Antibody side chains against a helical surface of AriR

The site on AriR, a two-component-system connector protein from Gammaproteobacteria, poses a mixed chemical problem. Leucine, isoleucine and valine lie on its helices among charged and polar residues, so an antibody must cover a greasy surface while compensating the polar groups that lose water along the way.

The target sequence is: MMVKMMNTAITQQPDIYSALPDHVLSDYFRHAGDALAEEAMVLGAAIRHILIKGEHINNKNIILSLIQTLEVTDDIVHADVIRKTLEIVVGHTIDDI

The starting antibody Fv is: VH: QVQLQESGPGLVKPSETLSLTCTVSGFSITSGLLHWVRQAPGKGLEWLGVIYGKVSLSYNTPFTSRLTISVDTSKNQFSLKLSSVTAADTAVYYCARSELFSIDHWGQGTLVTVSS VL: EIVLTQSPDFQSVTPKEKVTITCRASQSVDNYLHWYQQKPDQSPKLLIKKASKLLSGIPSRFSGSGSGTDFTLTINSLEAEDAATYYCQQFDGDPGTFGQGTKLEIK

Backbone model:
Amino acid sequence: MMVKMMNTAITQQPDIYSALPDHVLSDYFRHAGDALAEEAMVLGAAIRHILIKGEHINNKNIILSLIQTLEVTDDIVHADVIRKTLEIVVGHTIDDI
Amino acid sequence: QVQLQESGPGLVKPSETLSLTCTVSGFSITSGLLHWVRQAPGKGLEWLGVIYGKVSLSYNTPFTSRLTISVDTSKNQFSLKLSSVTAADTAVYYCARSELFSIDHWGQGTLVTVSS
Amino acid sequence: EIVLTQSPDFQSVTPKEKVTITCRASQSVDNYLHWYQQKPDQSPKLLIKKASKLLSGIPSRFSGSGSGTDFTLTINSLEAEDAATYYCQQFDGDPGTFGQGTKLEIK
Repeated sequence: MMVKMMNTAITQQPDIYSALPDHVLSDYFRHAGDALAEEAMVLGAAIRHILIKGEHINNKNIILSLIQTLEVTDDIVHADVIRKTLEIVVGHTIDDI
Repeated sequence: QVQLQESGPGLVKPSETLSLTCTVSGFSITSGLLHWVRQAPGKGLEWLGVIYGKVSLSYNTPFTSRLTISVDTSKNQFSLKLSSVTAADTAVYYCARSELFSIDHWGQGTLVTVSS
Repeated sequence: EIVLTQSPDFQSVTPKEKVTITCRASQSVDNYLHWYQQKPDQSPKLLIKKASKLLSGIPSRFSGSGSGTDFTLTINSLEAEDAATYYCQQFDGDPGTFGQGTKLEIK
């Protein structure tokens, strides 16, 4: 299949970030590259969780999903990745109140 | 020692805005989930909304058009505003805190009566 | 919205008897179901988190079980001070919700 021999760099996070309406947030993760690779995977998992539930993808629902995931996470290292991801999303979230 | 204390007017006229403040001590207002919960006299608990940091995460569906929750980090306070109140909004209002989603610290509650 | 339905609404009980209160969720909440006790004129108090984890300082006669949609709070040997209203609560789904409450009175 010609598509699979192209290169994997083109397909880093195409479907996950295309679903994210906050382009400032998605660009932040793209510019960070490997420095936030684990956090980007956690963000992608949160977006997938929201899509499976049939809910709107927005920063508030992402924050809610991350806190729900954190509640079930016993691994201290993984929990710290989730917390950092959560802080980044909160920092990019504008509340109109 | 973690404490939450509600304050505000105990009497509000119909069609006006109910406004309450929760003063928090013993922890930073940005270090957990902050809730408003109410209880009409003789009735069950009704969750109103939650914030994390400065972000209003969710409001209960019947309240999305009338309810605003805001935070003042410099005063370690968060507030509730409920517009266009009726007698049905008469309740004890609690502010509360949770680290995650189990609510482990509650204020003592304040009764707000909506009456002419 | 996830509806939590408690049973019974009210129960009059004799001290030292076993009491069982149920909570049914309209859809799965896994084990993210929490139980609260509220005595008259007091704020609610968290008893059990995540279906079965008893908080420090809560008497061992209290226990919780269940997962998914069906949950149970058990008081193994009821004491007079256990007369209160009990609520289940979830925030696995948005919005968070409480059950309607179960009031226990002493005969």

However plausible, all structures and binding effects here are computed, not measured. Numbering is sequential along each chain. Antibody residues are marked heavy or light, and the rest belong to the target. Each candidate is built on and compared with the template, the best design so far.

The first candidate combines heavy Val55His and heavy Phe101His, and is one to drop: it is predicted to bind far worse. In the template, heavy Val55 in CDR-H2 rests against target Lys60, Ile63 and Thr93, while heavy Phe101 in CDR-H3 covers Leu64, Ile67 and Gln68. With both histidines, the antibody cannot be placed reliably. Polar rings may suit these surfaces poorly, but the pair does not separate their effects.

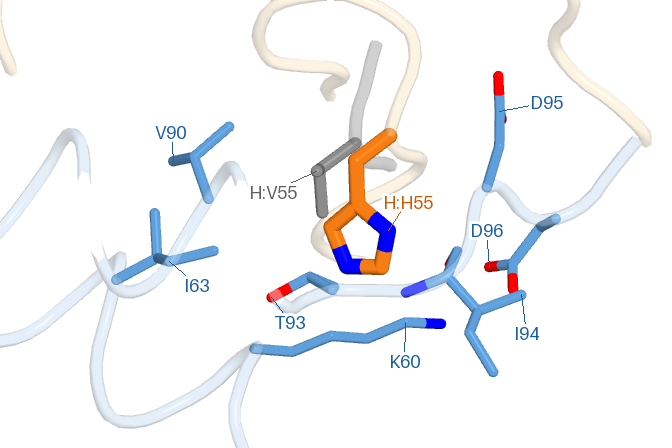
Heavy Val55His, with the old side chain gray, the new one orange, and target residues including Lys60, Ile63 and Thr93 blue. These views use one predicted model apiece and draw its polar contacts as dashes; the text follows the consensus of the predictions, so the two can differ.

Let's talk about heavy Ser56Gln. It leaves predicted binding about the same. Serine makes hydrogen bonds with target Lys60 and Asp95, whereas glutamine keeps only the backbone bond to Lys60. The link to Asp95 therefore seems dispensable, though the template retains serine.

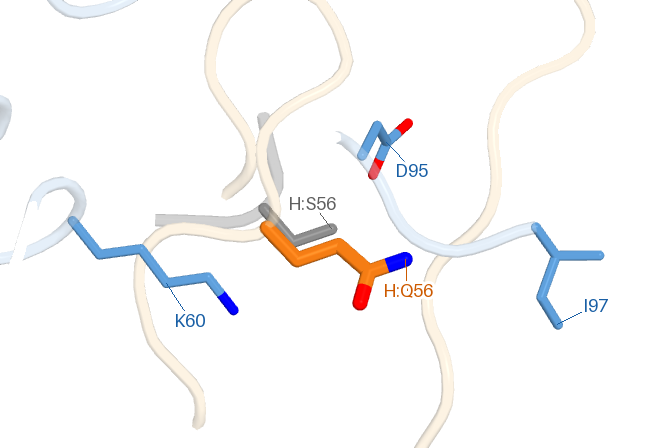
Heavy Ser56Gln beside target Lys60, Asp95 and Ile97.

The heavy Val55Tyr candidate is predicted to engage the target far less strongly than the template does. Valine's fit against Lys60, Ile63 and Thr93 gives way to an uncertain complex. A large ring probably overfills a space suited to a short, branched side chain, and valine stays.

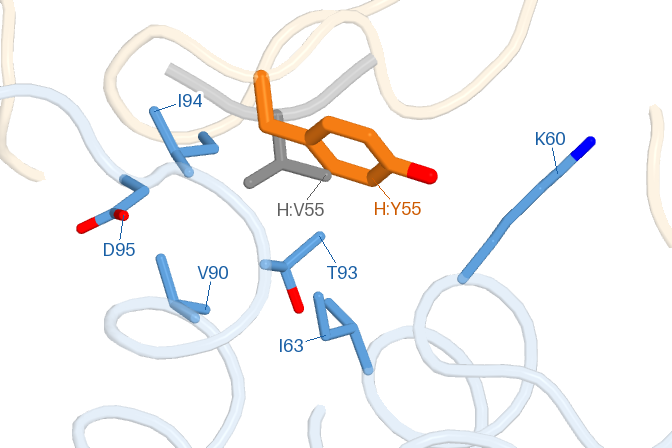
Heavy Val55Tyr near target Lys60, Ile63 and Thr93.

With heavy Ser56Tyr and heavy Leu100Asn together, the modelled interaction is severely undermined. The serine bonds to Lys60 and Asp95 and the leucine lies against Leu70 and Glu71, but their replacements yield no trustworthy arrangement. Crowding by tyrosine or loss of hydrophobic cover with asparagine could be responsible. Neither is kept.

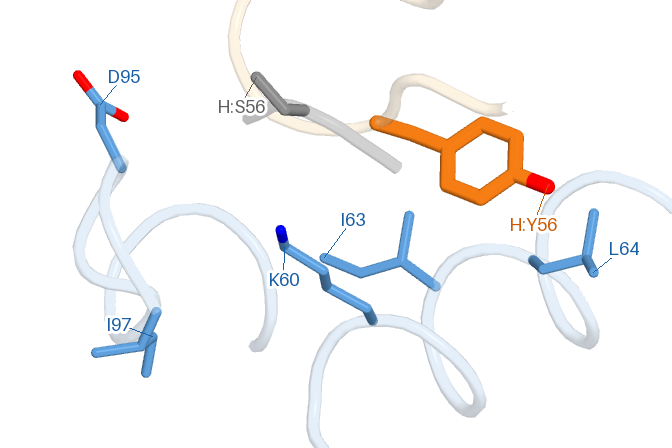
Heavy Ser56Tyr near target Lys60, Ile63 and Asp95.

The predicted interaction between the target and the heavy Leu33Tyr candidate suffers greatly. This CDR-H1 leucine touches Ile67, in the middle of the hydrophobic patch, and with tyrosine the model finds no dependable fit. A longer, rigid side chain may hold the neighbouring loops off the helix. Leucine remains.

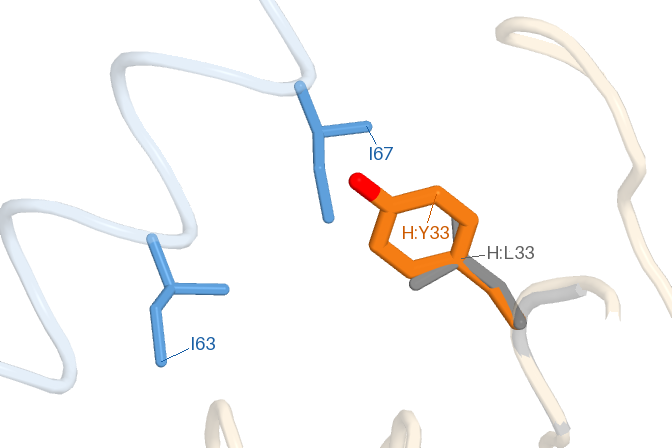
Heavy Leu33Tyr laid onto the template's pose, with target Ile63 and Ile67.

Light Phe91Trp versus the template: about equivalent in predicted binding. Either ring at this CDR-L3 position lies on Leu64. Tryptophan gives up the backbone hydrogen bond to Gln68, while light Tyr32 picks up contact with Glu71. These shifts may offset each other, and phenylalanine is retained.

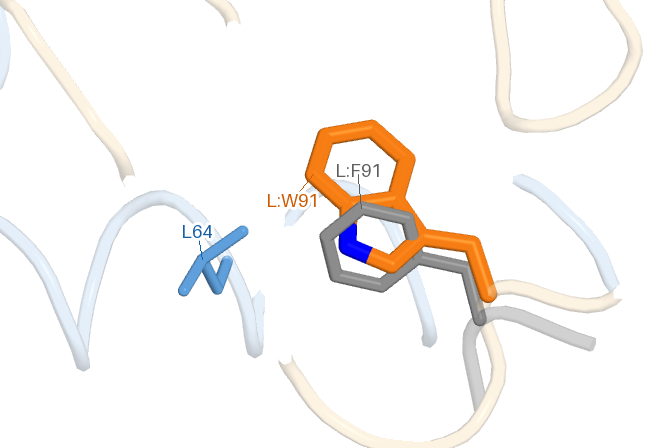
Light Phe91Trp beside target Leu64.

The heavy Tyr59Leu candidate brings no real gain or loss in computed binding. Neither residue holds a steady contact with the target, which probably explains the indifference of this CDR-H2 position. The template is unchanged.

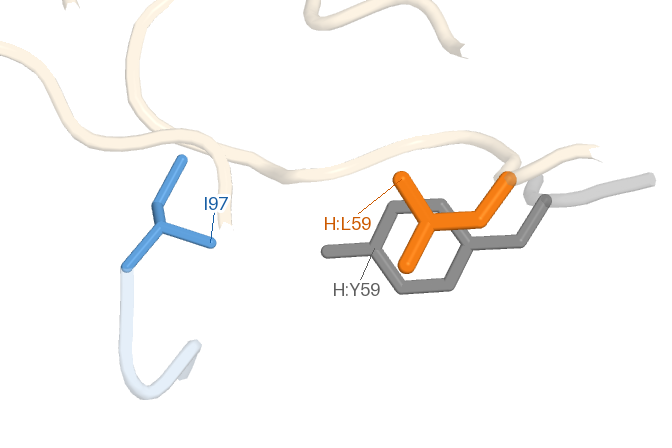
Heavy Tyr59Leu with target Ile97.

Now consider heavy Phe101Asn. It hurts predicted binding badly. Phenylalanine spreads over Leu64, Ile67 and Gln68, whereas asparagine leaves the antibody without a credible placement. A small amide probably cannot repay the cost of shedding water against so much hydrocarbon, and it is set aside.

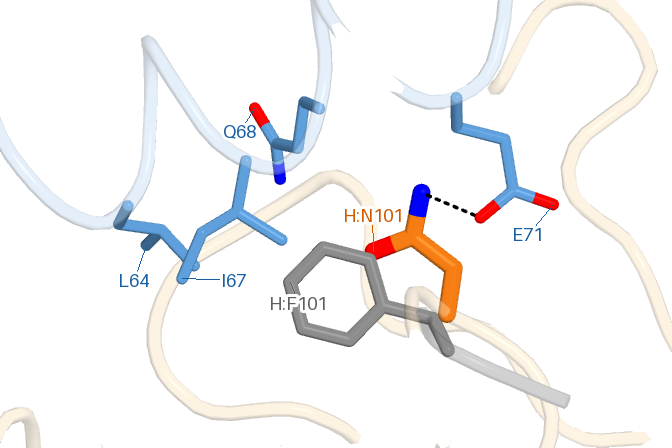
Heavy Phe101Asn facing target Leu64, Ile67, Gln68 and Glu71.

The light Asp92Gly candidate is predicted to engage the target more strongly, and becomes the template. This CDR-L3 position keeps its backbone hydrogen bond to Gln68 and adds another to target Lys53. Elsewhere, heavy Phe101 and heavy Ser102 gain backbone bonds to Glu71, and light Lys50 forms a salt bridge with Asp74. Glycine's flexibility, or the removal of a negative charge, may let the loops settle closer.

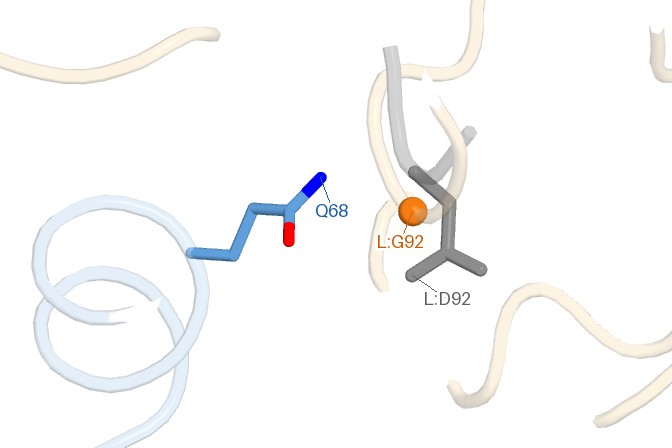
Light Asp92Gly beside target Gln68.

Owing to light Tyr32His, the computed interaction is reinforced, and histidine joins the template. In CDR-L1, tyrosine leans on Gln68 and Val72 and bonds to the Gln68 backbone. Histidine still touches both, but also reaches Glu71 and makes its hydrogen bond there instead. Heavy Phe101 gains packing against Glu71 too. The smaller ring appears well placed to serve as a partner for that glutamate.

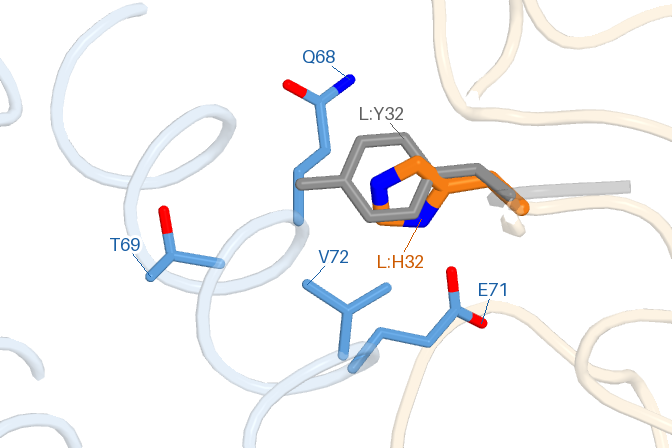
Light Tyr32His among target Gln68, Glu71 and Val72.

The modelled interaction with the light Phe91Leu candidate suffers. Phenylalanine covers Leu64 and makes a backbone bond to Gln68, while leucine only grazes Gln68. Light His34 also loses a hydrogen bond to Glu71. Since tryptophan is tolerated on the earlier template, an aromatic ring's reach toward Leu64 seems to matter, and phenylalanine stays.

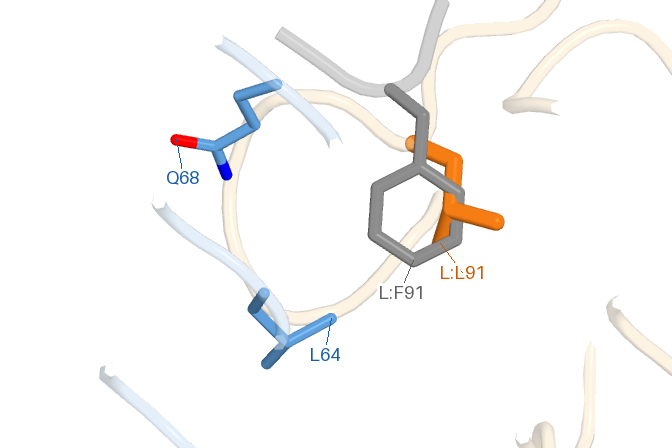
Light Phe91Leu with target Leu64 and Gln68.

Heavy Leu57Trp versus the template: far weaker, by prediction. Leucine in CDR-H2 sits against Ile63, but with tryptophan no convincing complex emerges. The indole is probably too bulky for this meeting of aliphatic side chains, so leucine is kept.

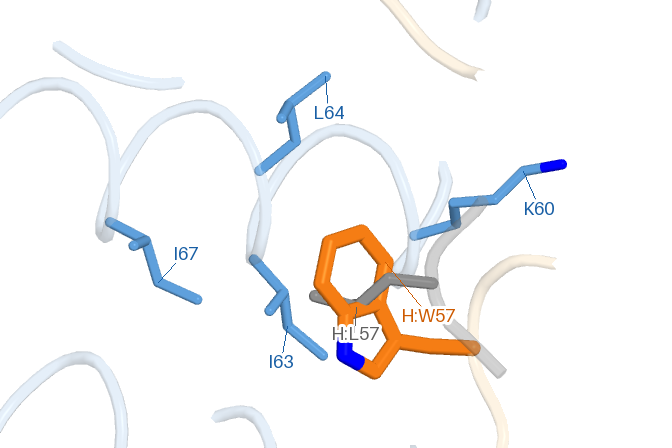
Heavy Leu57Trp near target Lys60, Ile63, Leu64 and Ile67.

The heavy Leu100Phe candidate offers neither gain nor loss to speak of in predicted binding. Leucine in this template touches Ile67, Leu70 and Glu71. Phenylalanine keeps the last two, while heavy Phe101 and light His32 stop packing against Glu71. The contacts do not explain why these losses cost so little. Leucine remains.

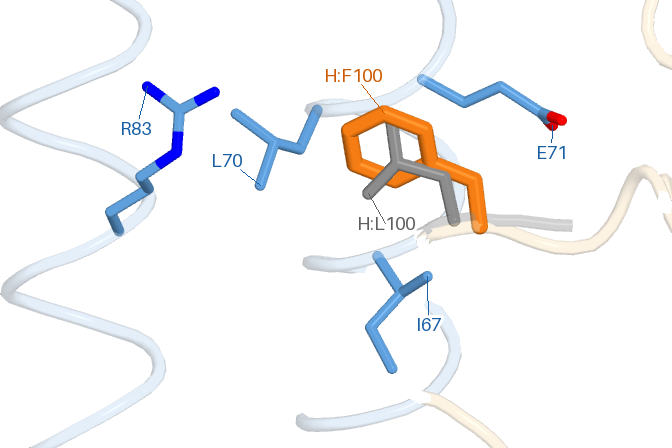
Heavy Leu100Phe near target Ile67, Leu70 and Glu71.

Let's turn to heavy Phe101His alone. It sharply reduces predicted binding and is dropped. Phenylalanine now covers Leu64, Ile67, Gln68 and Glu71, with a backbone bond to the last, whereas histidine gives no reliable binding geometry. Read alongside asparagine, this suggests that polarity is the difficulty and that a ring alone is insufficient.

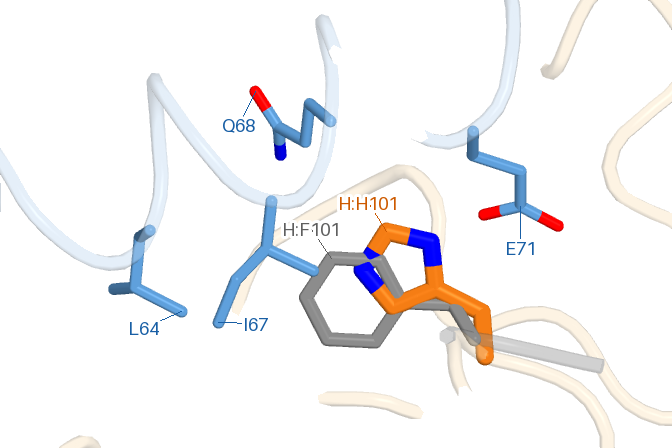
Heavy Phe101His facing target Leu64, Ile67, Gln68 and Glu71.

The heavy Tyr52Val candidate is expected to engage the target less strongly than the template does. Tyrosine in CDR-H2 spans Ile67, Leu86 and Val90, but valine reaches only Val90. Although hydrophobic, it seems too short to bridge the patch, so tyrosine stays.

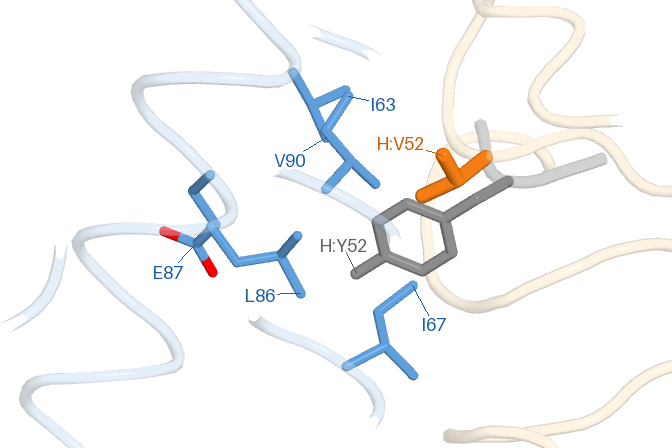
Heavy Tyr52Val with target Ile67, Leu86 and Val90.

With heavy Gly53Lys and heavy Phe101Leu, the predicted interaction is reinforced, and both enter the template. Glycine has no lasting contact, whereas lysine lies against Val90, presumably through its hydrocarbon stem. Leucine keeps the contacts with Ile67, Gln68 and Glu71, including the backbone bond, but lets go of Leu64. Light His34 also loses its bond to Glu71. Neither replacement can be credited alone, though the result suggests that heavy position 101 can do without a ring if it stays nonpolar.

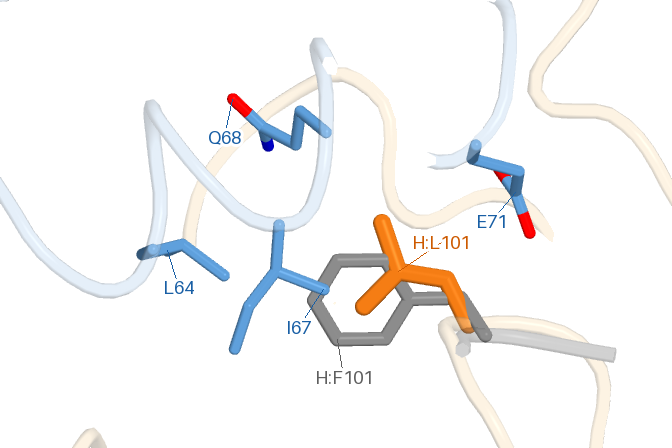
Heavy Phe101Leu facing target Leu64, Ile67, Gln68 and Glu71.

The computed interaction with the light His32Phe candidate suffers, so histidine stays. Phenylalanine preserves the packing against Gln68, Glu71 and Val72, but its ring cannot hydrogen bond to Glu71, and heavy Leu101 loses its backbone bond there as well. Tyrosine also lacks histidine's bond to Glu71, which supports that bond as the likely source of the preference.

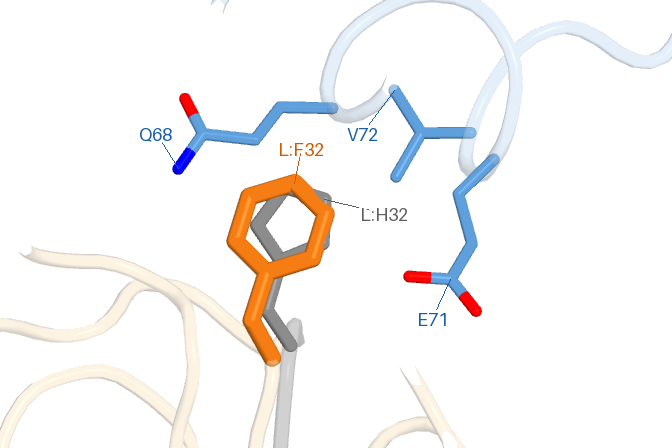
Light His32Phe among target Gln68, Glu71 and Val72.

The best design overall carries light Asp92Gly, light Tyr32His, heavy Gly53Lys and heavy Phe101Leu. It is predicted to bind far better than the start, with a confidently modelled interface.

Its sequence is: VH: QVQLQESGPGLVKPSETLSLTCTVSGFSITSGLLHWVRQAPGKGLEWLGVIYKKVSLSYNTPFTSRLTISVDTSKNQFSLKLSSVTAADTAVYYCARSELLSIDHWGQGTLVTVSS VL: EIVLTQSPDFQSVTPKEKVTITCRASQSVDNHLHWYQQKPDQSPKLLIKKASKLLSGIPSRFSGSGSGTDFTLTINSLEAEDAATYYCQQFGGDPGTFGQGTKLEIK

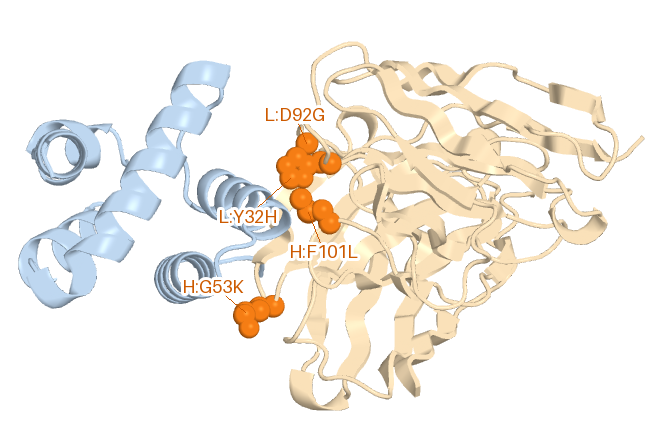
The whole final complex, with the target pale blue, the antibody pale orange, and side chains that differ from the start as orange spheres.

The predictions favor a closely fitted hydrophobic heavy-chain surface over target Ile63, Ile67, Leu70, Leu86 and Val90. This means modest aliphatic side chains at heavy 33, 55 and 57, the reach of tyrosine at heavy 52, and nonpolar residues at heavy 100 and 101, with heavy Leu101 favored in the company of heavy Lys53. On the light chain, they favor an aromatic ring at 91 for Leu64, glycine at 92 for backbone bonds to target Lys53 and Gln68, and histidine at 32 for Glu71. Heavy 56 and 59 show some tolerance. The changes to avoid are large rings at heavy 33, 55 and 57, polar side chains at heavy 101, smaller aliphatic ones at heavy 52 or light 91, and loss of the hydrogen bond from light 32 to Glu71.